Client: The target is the bacterial ribosomal silencing factor RsfS: MQGTELQQFVIDKLEDSKAQDIVSIDVRGKSNITDCMVICTGTSNRHLMSVAHNLVDDCREAGIMPLGVEGQGISDWIIVDLGELMVHVMQEDSRRMYELEKLWS

The starting nanobody is: EVQLVESGGGLVQPGGSLRLSCAASGFTSRALLAIGWVRRAPGKGEELVAYINSIVGKTDYADSVKGRFTISADISKNTAYLQMNSLRVEDTAVYYCAKLGFGNPGRITHWGQGTLVTVSS

In silico complex, binder last:
């Protein structure tokens, strides 16, 4: 599973976990880290961890092996790295402060 | 096994240059997304001399090295670098590569073994 199919799968799973304000940004030619960033907001540290954990579990069940997860534990910014797609699960304040959407749009 | 391995230390004269490398292995994610260099001189505490966050493309330096040191990362090689120019005797220290966590708190999660830099006539 890759490309647009992977992107839609991730968005669907984030919606299932009640992540808010899900945005997808194509960063090909702008970033040397990944091809696409999907950014969403969680309402608390616990919600961020639940969203990230559920996504990882759903990916593994679908035969998608995440490259890794950054920010595990108590954090306001968790990254699930799928290689071509990097998922950012952030609290509202952190999302506003770092302005990833503005930086890469 | 998660490892950060530094190289490139050695003896250099004042005014000289060295380039340190930090090779990362055993990480389940890309290790160099947030990475720094910490130095420890004899009888002194730890000093974070350089930091890079590759997600936001931001670098930061201690005042003591600003303008002389440059941090960079090559994600494709999973390697970070510290270019040290105009070296001074005060820069003599063991230099450690350190992986930092994202967000708040952004704590050091992994340390390398260290590489010795001696600046002496």

Where do they meet?

Consultant: The site spans target strand residues L67 to E70, W77, I79, D81 and H88, loop residue I33, and helical residues such as Y98. These outcomes and contacts come from structure prediction, and real binding may differ. Numbering runs sequentially along each chain, without an antibody scheme. Mutations are always in the binder, and the parent is the best design so far.

Client: What does S54Q+V56E do in CDR2?

Consultant: S54 grazes target I33, and V56 rests against target Y98. The pair is predicted to be harmless but no help, so the parent stays. Q54 packs against I33, and E56 keeps the Y98 contact.

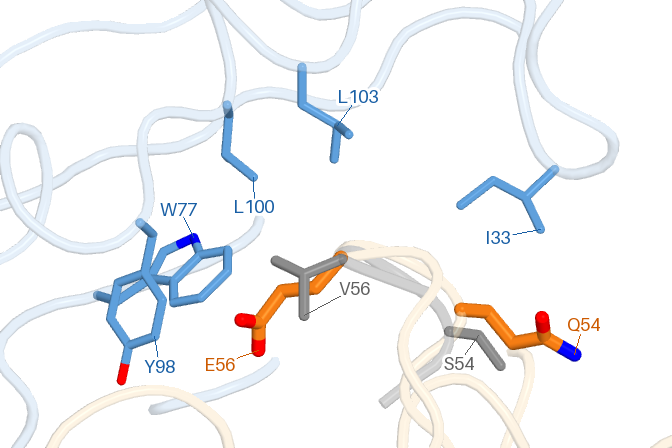
S54Q+V56E near target I33, W77 and Y98, with old side chains gray, new ones orange and target residues blue. The close-ups each come from a single predicted structure, whose polar contacts are dashed; the description keeps to bonds found in a majority of the models.

Client: And R30K+G57E?

Consultant: In CDR1, R30 forms a salt bridge with target D81, touches target I33 and hydrogen-bonds to its backbone. G57 in CDR2 has no steady partner. The modelled interface improves, making this the parent. K30 preserves those interactions, while E57 reaches target W104. That added packing may explain the gain.

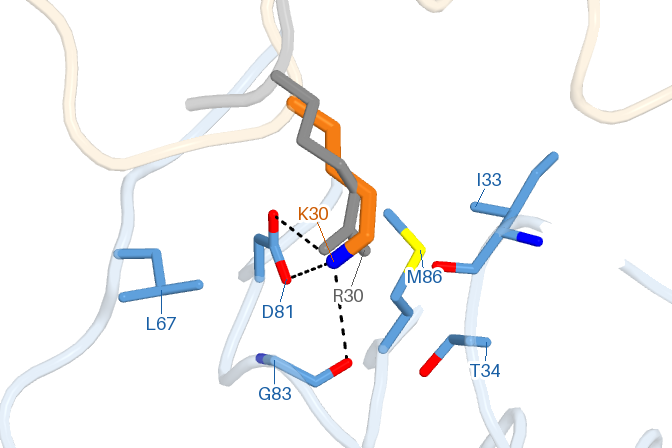
R30K beside target I33, D81 and G83.

Client: What about N53R+F102L?

Consultant: N53 in CDR2 brushes target W77, while F102 in CDR3 covers target E70, W77 and I79. This mutant is a poorer predicted binder and is dropped. It has no reliable placement, so contacts cannot tell us which mutation is responsible.

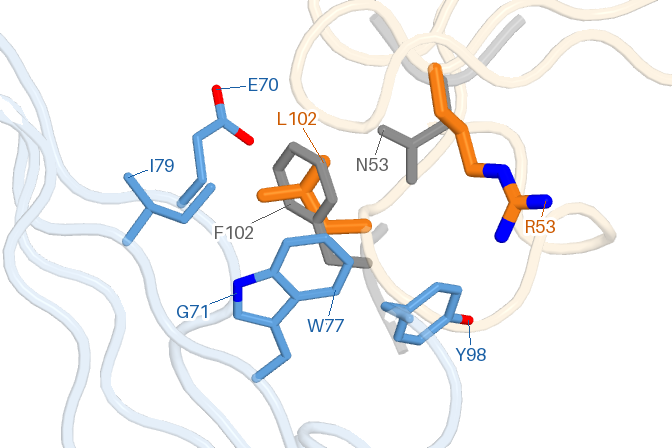
N53R+F102L near target E70, W77 and I79.

Client: V56I alone?

Consultant: V56 now lies against target W77 and Y98. The mutation is expected to enhance affinity and is kept. I56 touches the same rings, and its extra carbon probably fills the space beside them better.

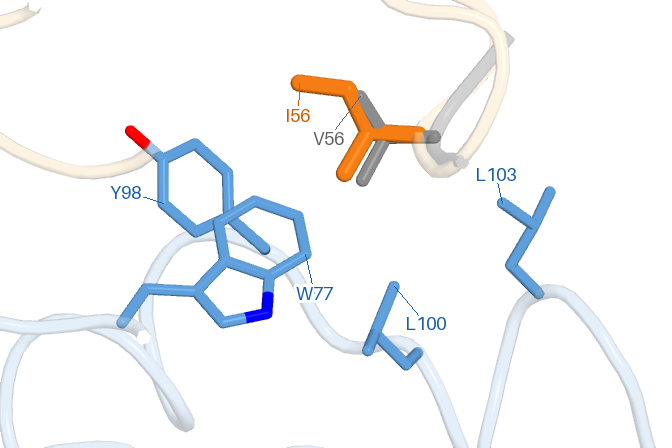
V56I beside target W77 and Y98.

Client: How does K30V+F102Y fare?

Consultant: K30 holds target D81 and I33. F102 contacts target E70, W77 and I79, with a backbone hydrogen bond to S75. The pair is predicted to destabilize the complex greatly and is discarded. Its placement is uncertain. Valine cannot form the salt bridge, a plausible cost, but tyrosine's hydroxyl may also matter.

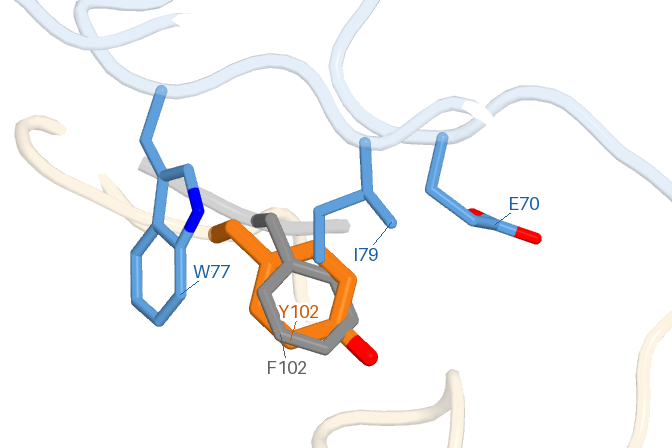
F102Y beside target E70, W77 and I79.

Client: What happens with the reversal E57G?

Consultant: E57 leans on target L103 and W104. The modelled interface deteriorates, so glutamate stays. Glycine loses both contacts, and binder K30 loses its hydrogen bond to target I33. The glutamate's carbon stem seems to provide useful packing.

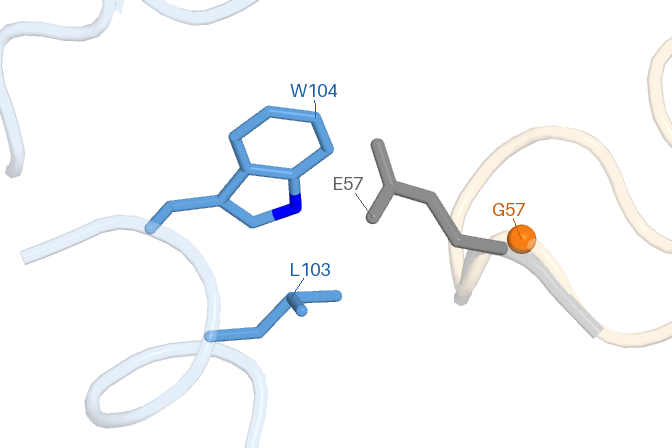
E57G near target L103 and W104.

Client: And I55D+I56T?

Consultant: I55 in CDR2 nestles among target W77, H88 and L100, its backbone hydrogen-bonded to W104. I56 meets target W77 and Y98. The change is predicted to be very harmful and is rejected. No dependable binding arrangement emerges, probably because polar groups, especially a charge, are costly to bury on this largely hydrophobic patch.

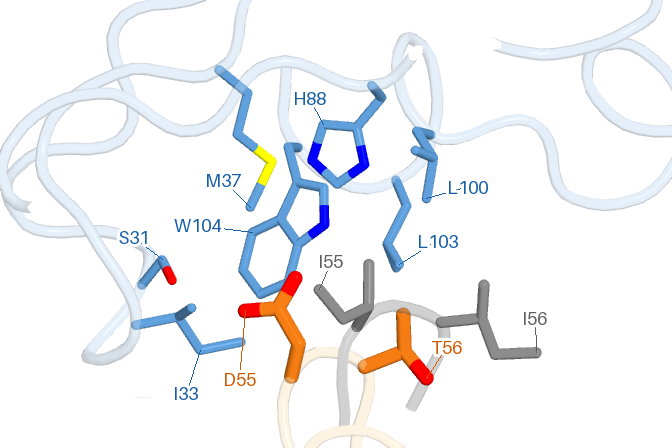
I55D+I56T laid onto the parent's pose, near target I33, H88, L100 and W104.

Client: What of F102I+G106Y in CDR3?

Consultant: F102 has its contacts with target E70, S75, W77 and I79, while G106 has no lasting ones. This is a better predicted binder and becomes the parent. I102 sits on W77 and I79, and binder K30 adds contacts with target D81, G83 and M86. Y106 finds no steady partner, which suggests that isoleucine's fit matters, though neither mutation is isolated.

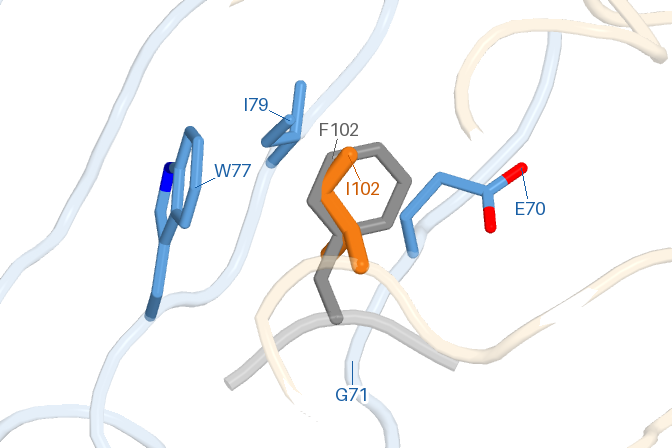
F102I beside target E70, W77 and I79.

Client: How about T28H+N53H?

Consultant: T28 in CDR1 hydrogen-bonds to the backbone of target L67, and N53 skims target W77. Together the mutations are predicted to stabilize the complex, and both carry forward. H28 lies against target G68 and E70 and hydrogen-bonds to E70, while H53 packs against W77. These gains apparently outweigh the loss of binder S29's contacts with L67 and K30's backbone bond to target D81.

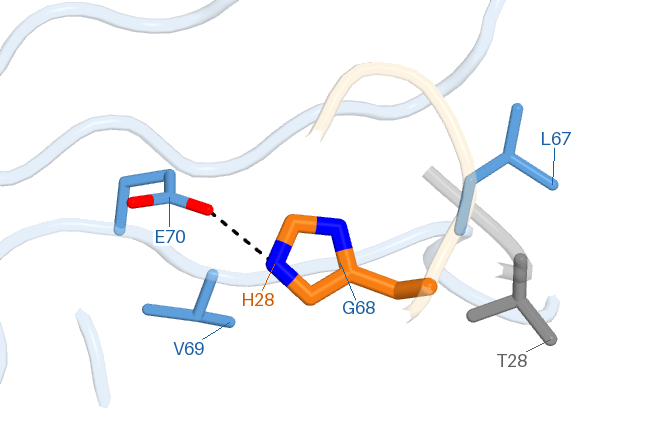
T28H beside target L67, G68 and E70.

Client: And I102F+N104Y?

Consultant: I102 now touches target E70, W77 and I79, while N104 in CDR3 has no regular partner. The modelled interface deteriorates sharply, so the parent stands. F102 keeps the same neighbors, Y104 only grazes target D76 and Y98, and binder H28 loses its packing against E70. Added bulk may disturb the fit there.

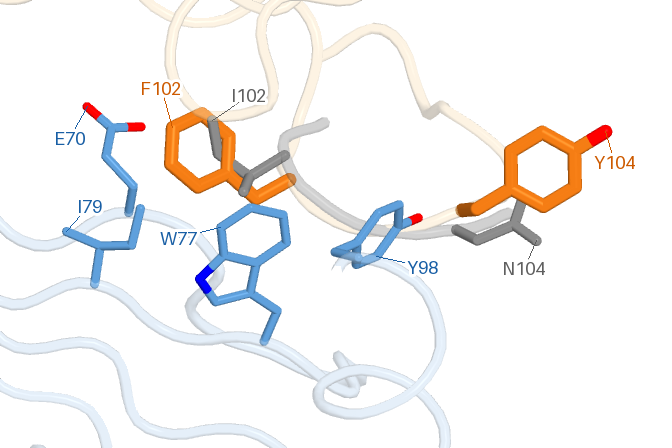
I102F+N104Y near target E70, W77, I79 and Y98.

Client: What does I55K+N104M do?

Consultant: I55 contacts target I33, W77, H88, L100 and W104, whereas N104 remains unengaged. The pair is expected to reduce affinity greatly and is dropped. The binder cannot be placed with confidence. Position 55 seems to dislike either charge, although both charged mutants carry a second mutation.

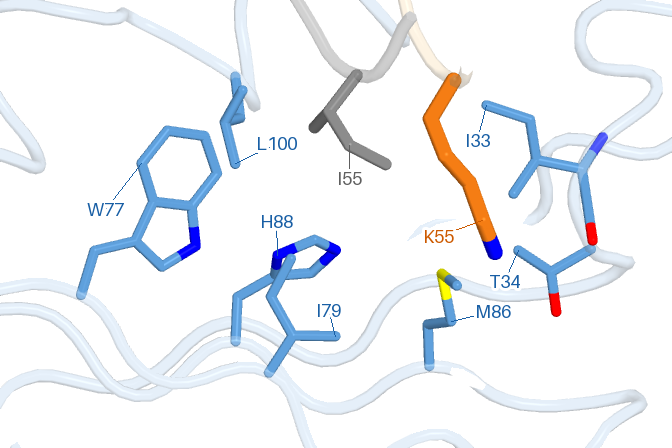
I55K laid onto the parent's pose, among target I33, W77, H88 and L100.

Client: What about reverting with H28T+I56V?

Consultant: H28 engages target G68 and E70, and I56 target W77 and Y98. This is predicted to be harmful, so both stay. T28 trades those contacts for a hydrogen bond to target L67's backbone, and V56 meets the same rings with less bulk. Either could contribute.

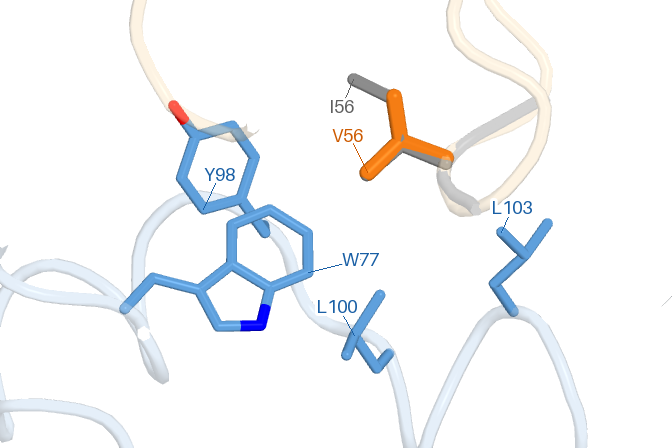
I56V beside target W77 and Y98.

Client: And S29T+L33F in CDR1?

Consultant: Both make only light contact, S29 with target L67 and D81, and L33 with target I33, E70, I79 and M86. The mutant is a much poorer predicted binder and is set aside. T29 packs against L67, and F33 against E70 and M86, but binder H28 loses its hold on target G68 and E70. The new ring may crowd it out.

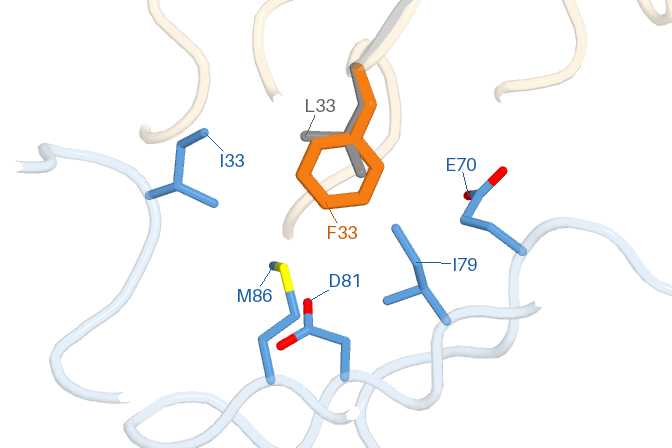
Binder L33F near target I33, E70, I79 and M86.

Client: How does K30R+I102P compare?

Consultant: K30 pairs with target D81 and hydrogen-bonds to the backbones of I33 and G83. I102 covers target E70, W77 and I79. The pair is predicted to destabilize the complex severely and is not kept. Both new residues retain those partners, and P102 adds target G71 and S75. However, binder H28 loses E70 and binder I55 loses I33, so the cost may lie in shifts elsewhere.

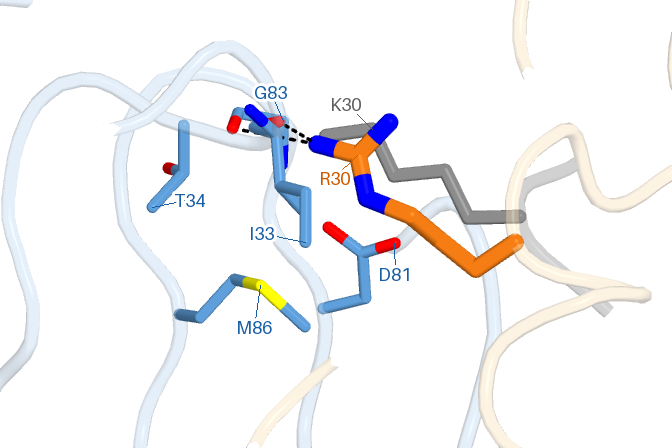
K30R beside target I33, D81 and G83.

Client: R107E?

Consultant: R107 in CDR3 has no persistent target contact. Reversing its charge is expected to reduce affinity, so arginine remains. E107 has no partner either, and the contacts do not explain the result.

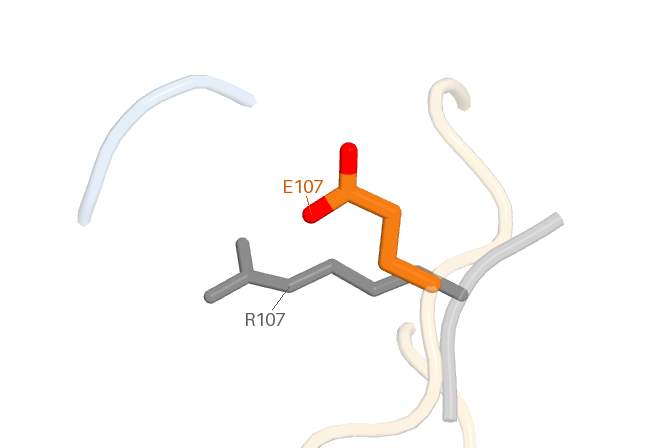
R107E, with no target residue close enough to draw.

Client: What about I55Y?

Consultant: I55 occupies the patch formed by target I33, W77, H88 and L100. This single mutation is predicted to be highly harmful and is rejected. No convincing pose remains. Tyrosine is probably too large, or its hydroxyl too polar, for this spot.

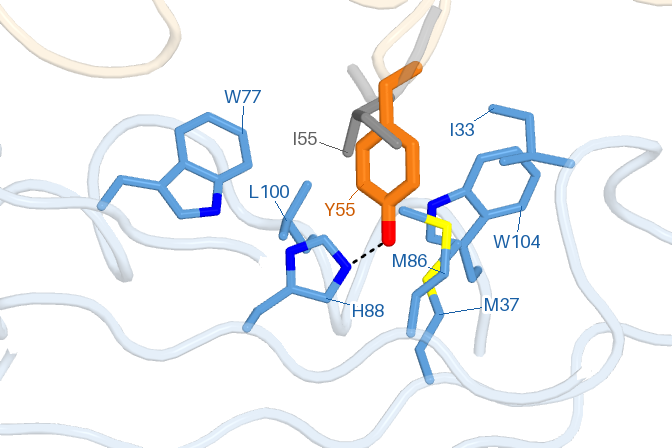
I55Y among target I33, W77, H88 and L100.

Client: And K99H+G103V in CDR3?

Consultant: K99 forms a salt bridge with target E70, while G103 brushes target D76, W77 and Y98. The modelled interface deteriorates greatly, leaving the parent in place. H99 hardly reaches E70. V103 presses on target G71, W77 and I79, while binder I102 loses W77 and H28 loses its E70 packing. Both the missing charge pair and crowding are plausible causes.

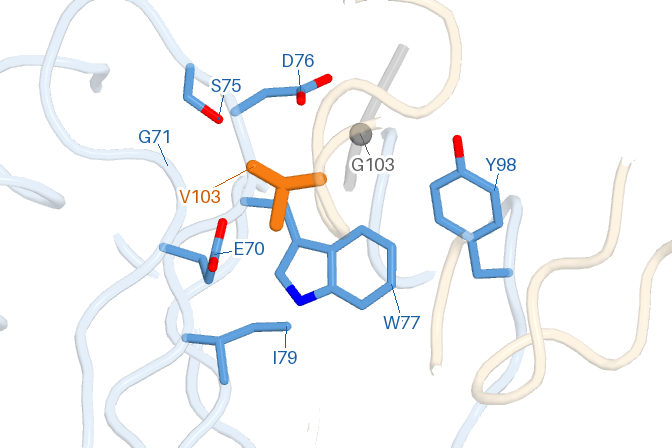
G103V near target G71, W77 and I79.

Client: Which design comes out best overall?

Consultant: The one carrying T28H+R30K+N53H+V56I+G57E+F102I+G106Y, a far better predicted binder than the start, with a confidently modelled interface: EVQLVESGGGLVQPGGSLRLSCAASGFHSKALLAIGWVRRAPGKGEELVAYIHSIIEKTDYADSVKGRFTISADISKNTAYLQMNSLRVEDTAVYYCAKLGIGNPYRITHWGQGTLVTVSS

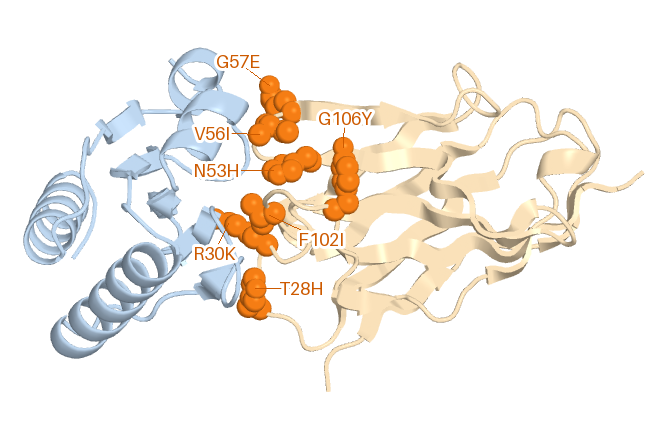
The final complex, with the target pale blue, the binder pale orange and changed side chains as orange spheres.

Client: So what does this target want from a binder?

Consultant: The predictions favor a compact hydrophobic center, with isoleucines at binder positions 55, 56 and 102 around target W77, and H53 alongside. At the rim they favor partners for the target's acids: binder K30 for D81, and binder K99 and H28 for E70. Position 57 benefits from a side chain that reaches target W104, as glutamate does. R107 is preferred over glutamate for unclear reasons, and Y106 has no demonstrated role.

They disfavor tyrosine at 55 and, judging only from paired mutations, charge at 55, extra bulk at binder 33 or 102 to 104, and loss of either salt bridge. New contacts tend not to pay when they loosen the binder's modelled hold on target E70.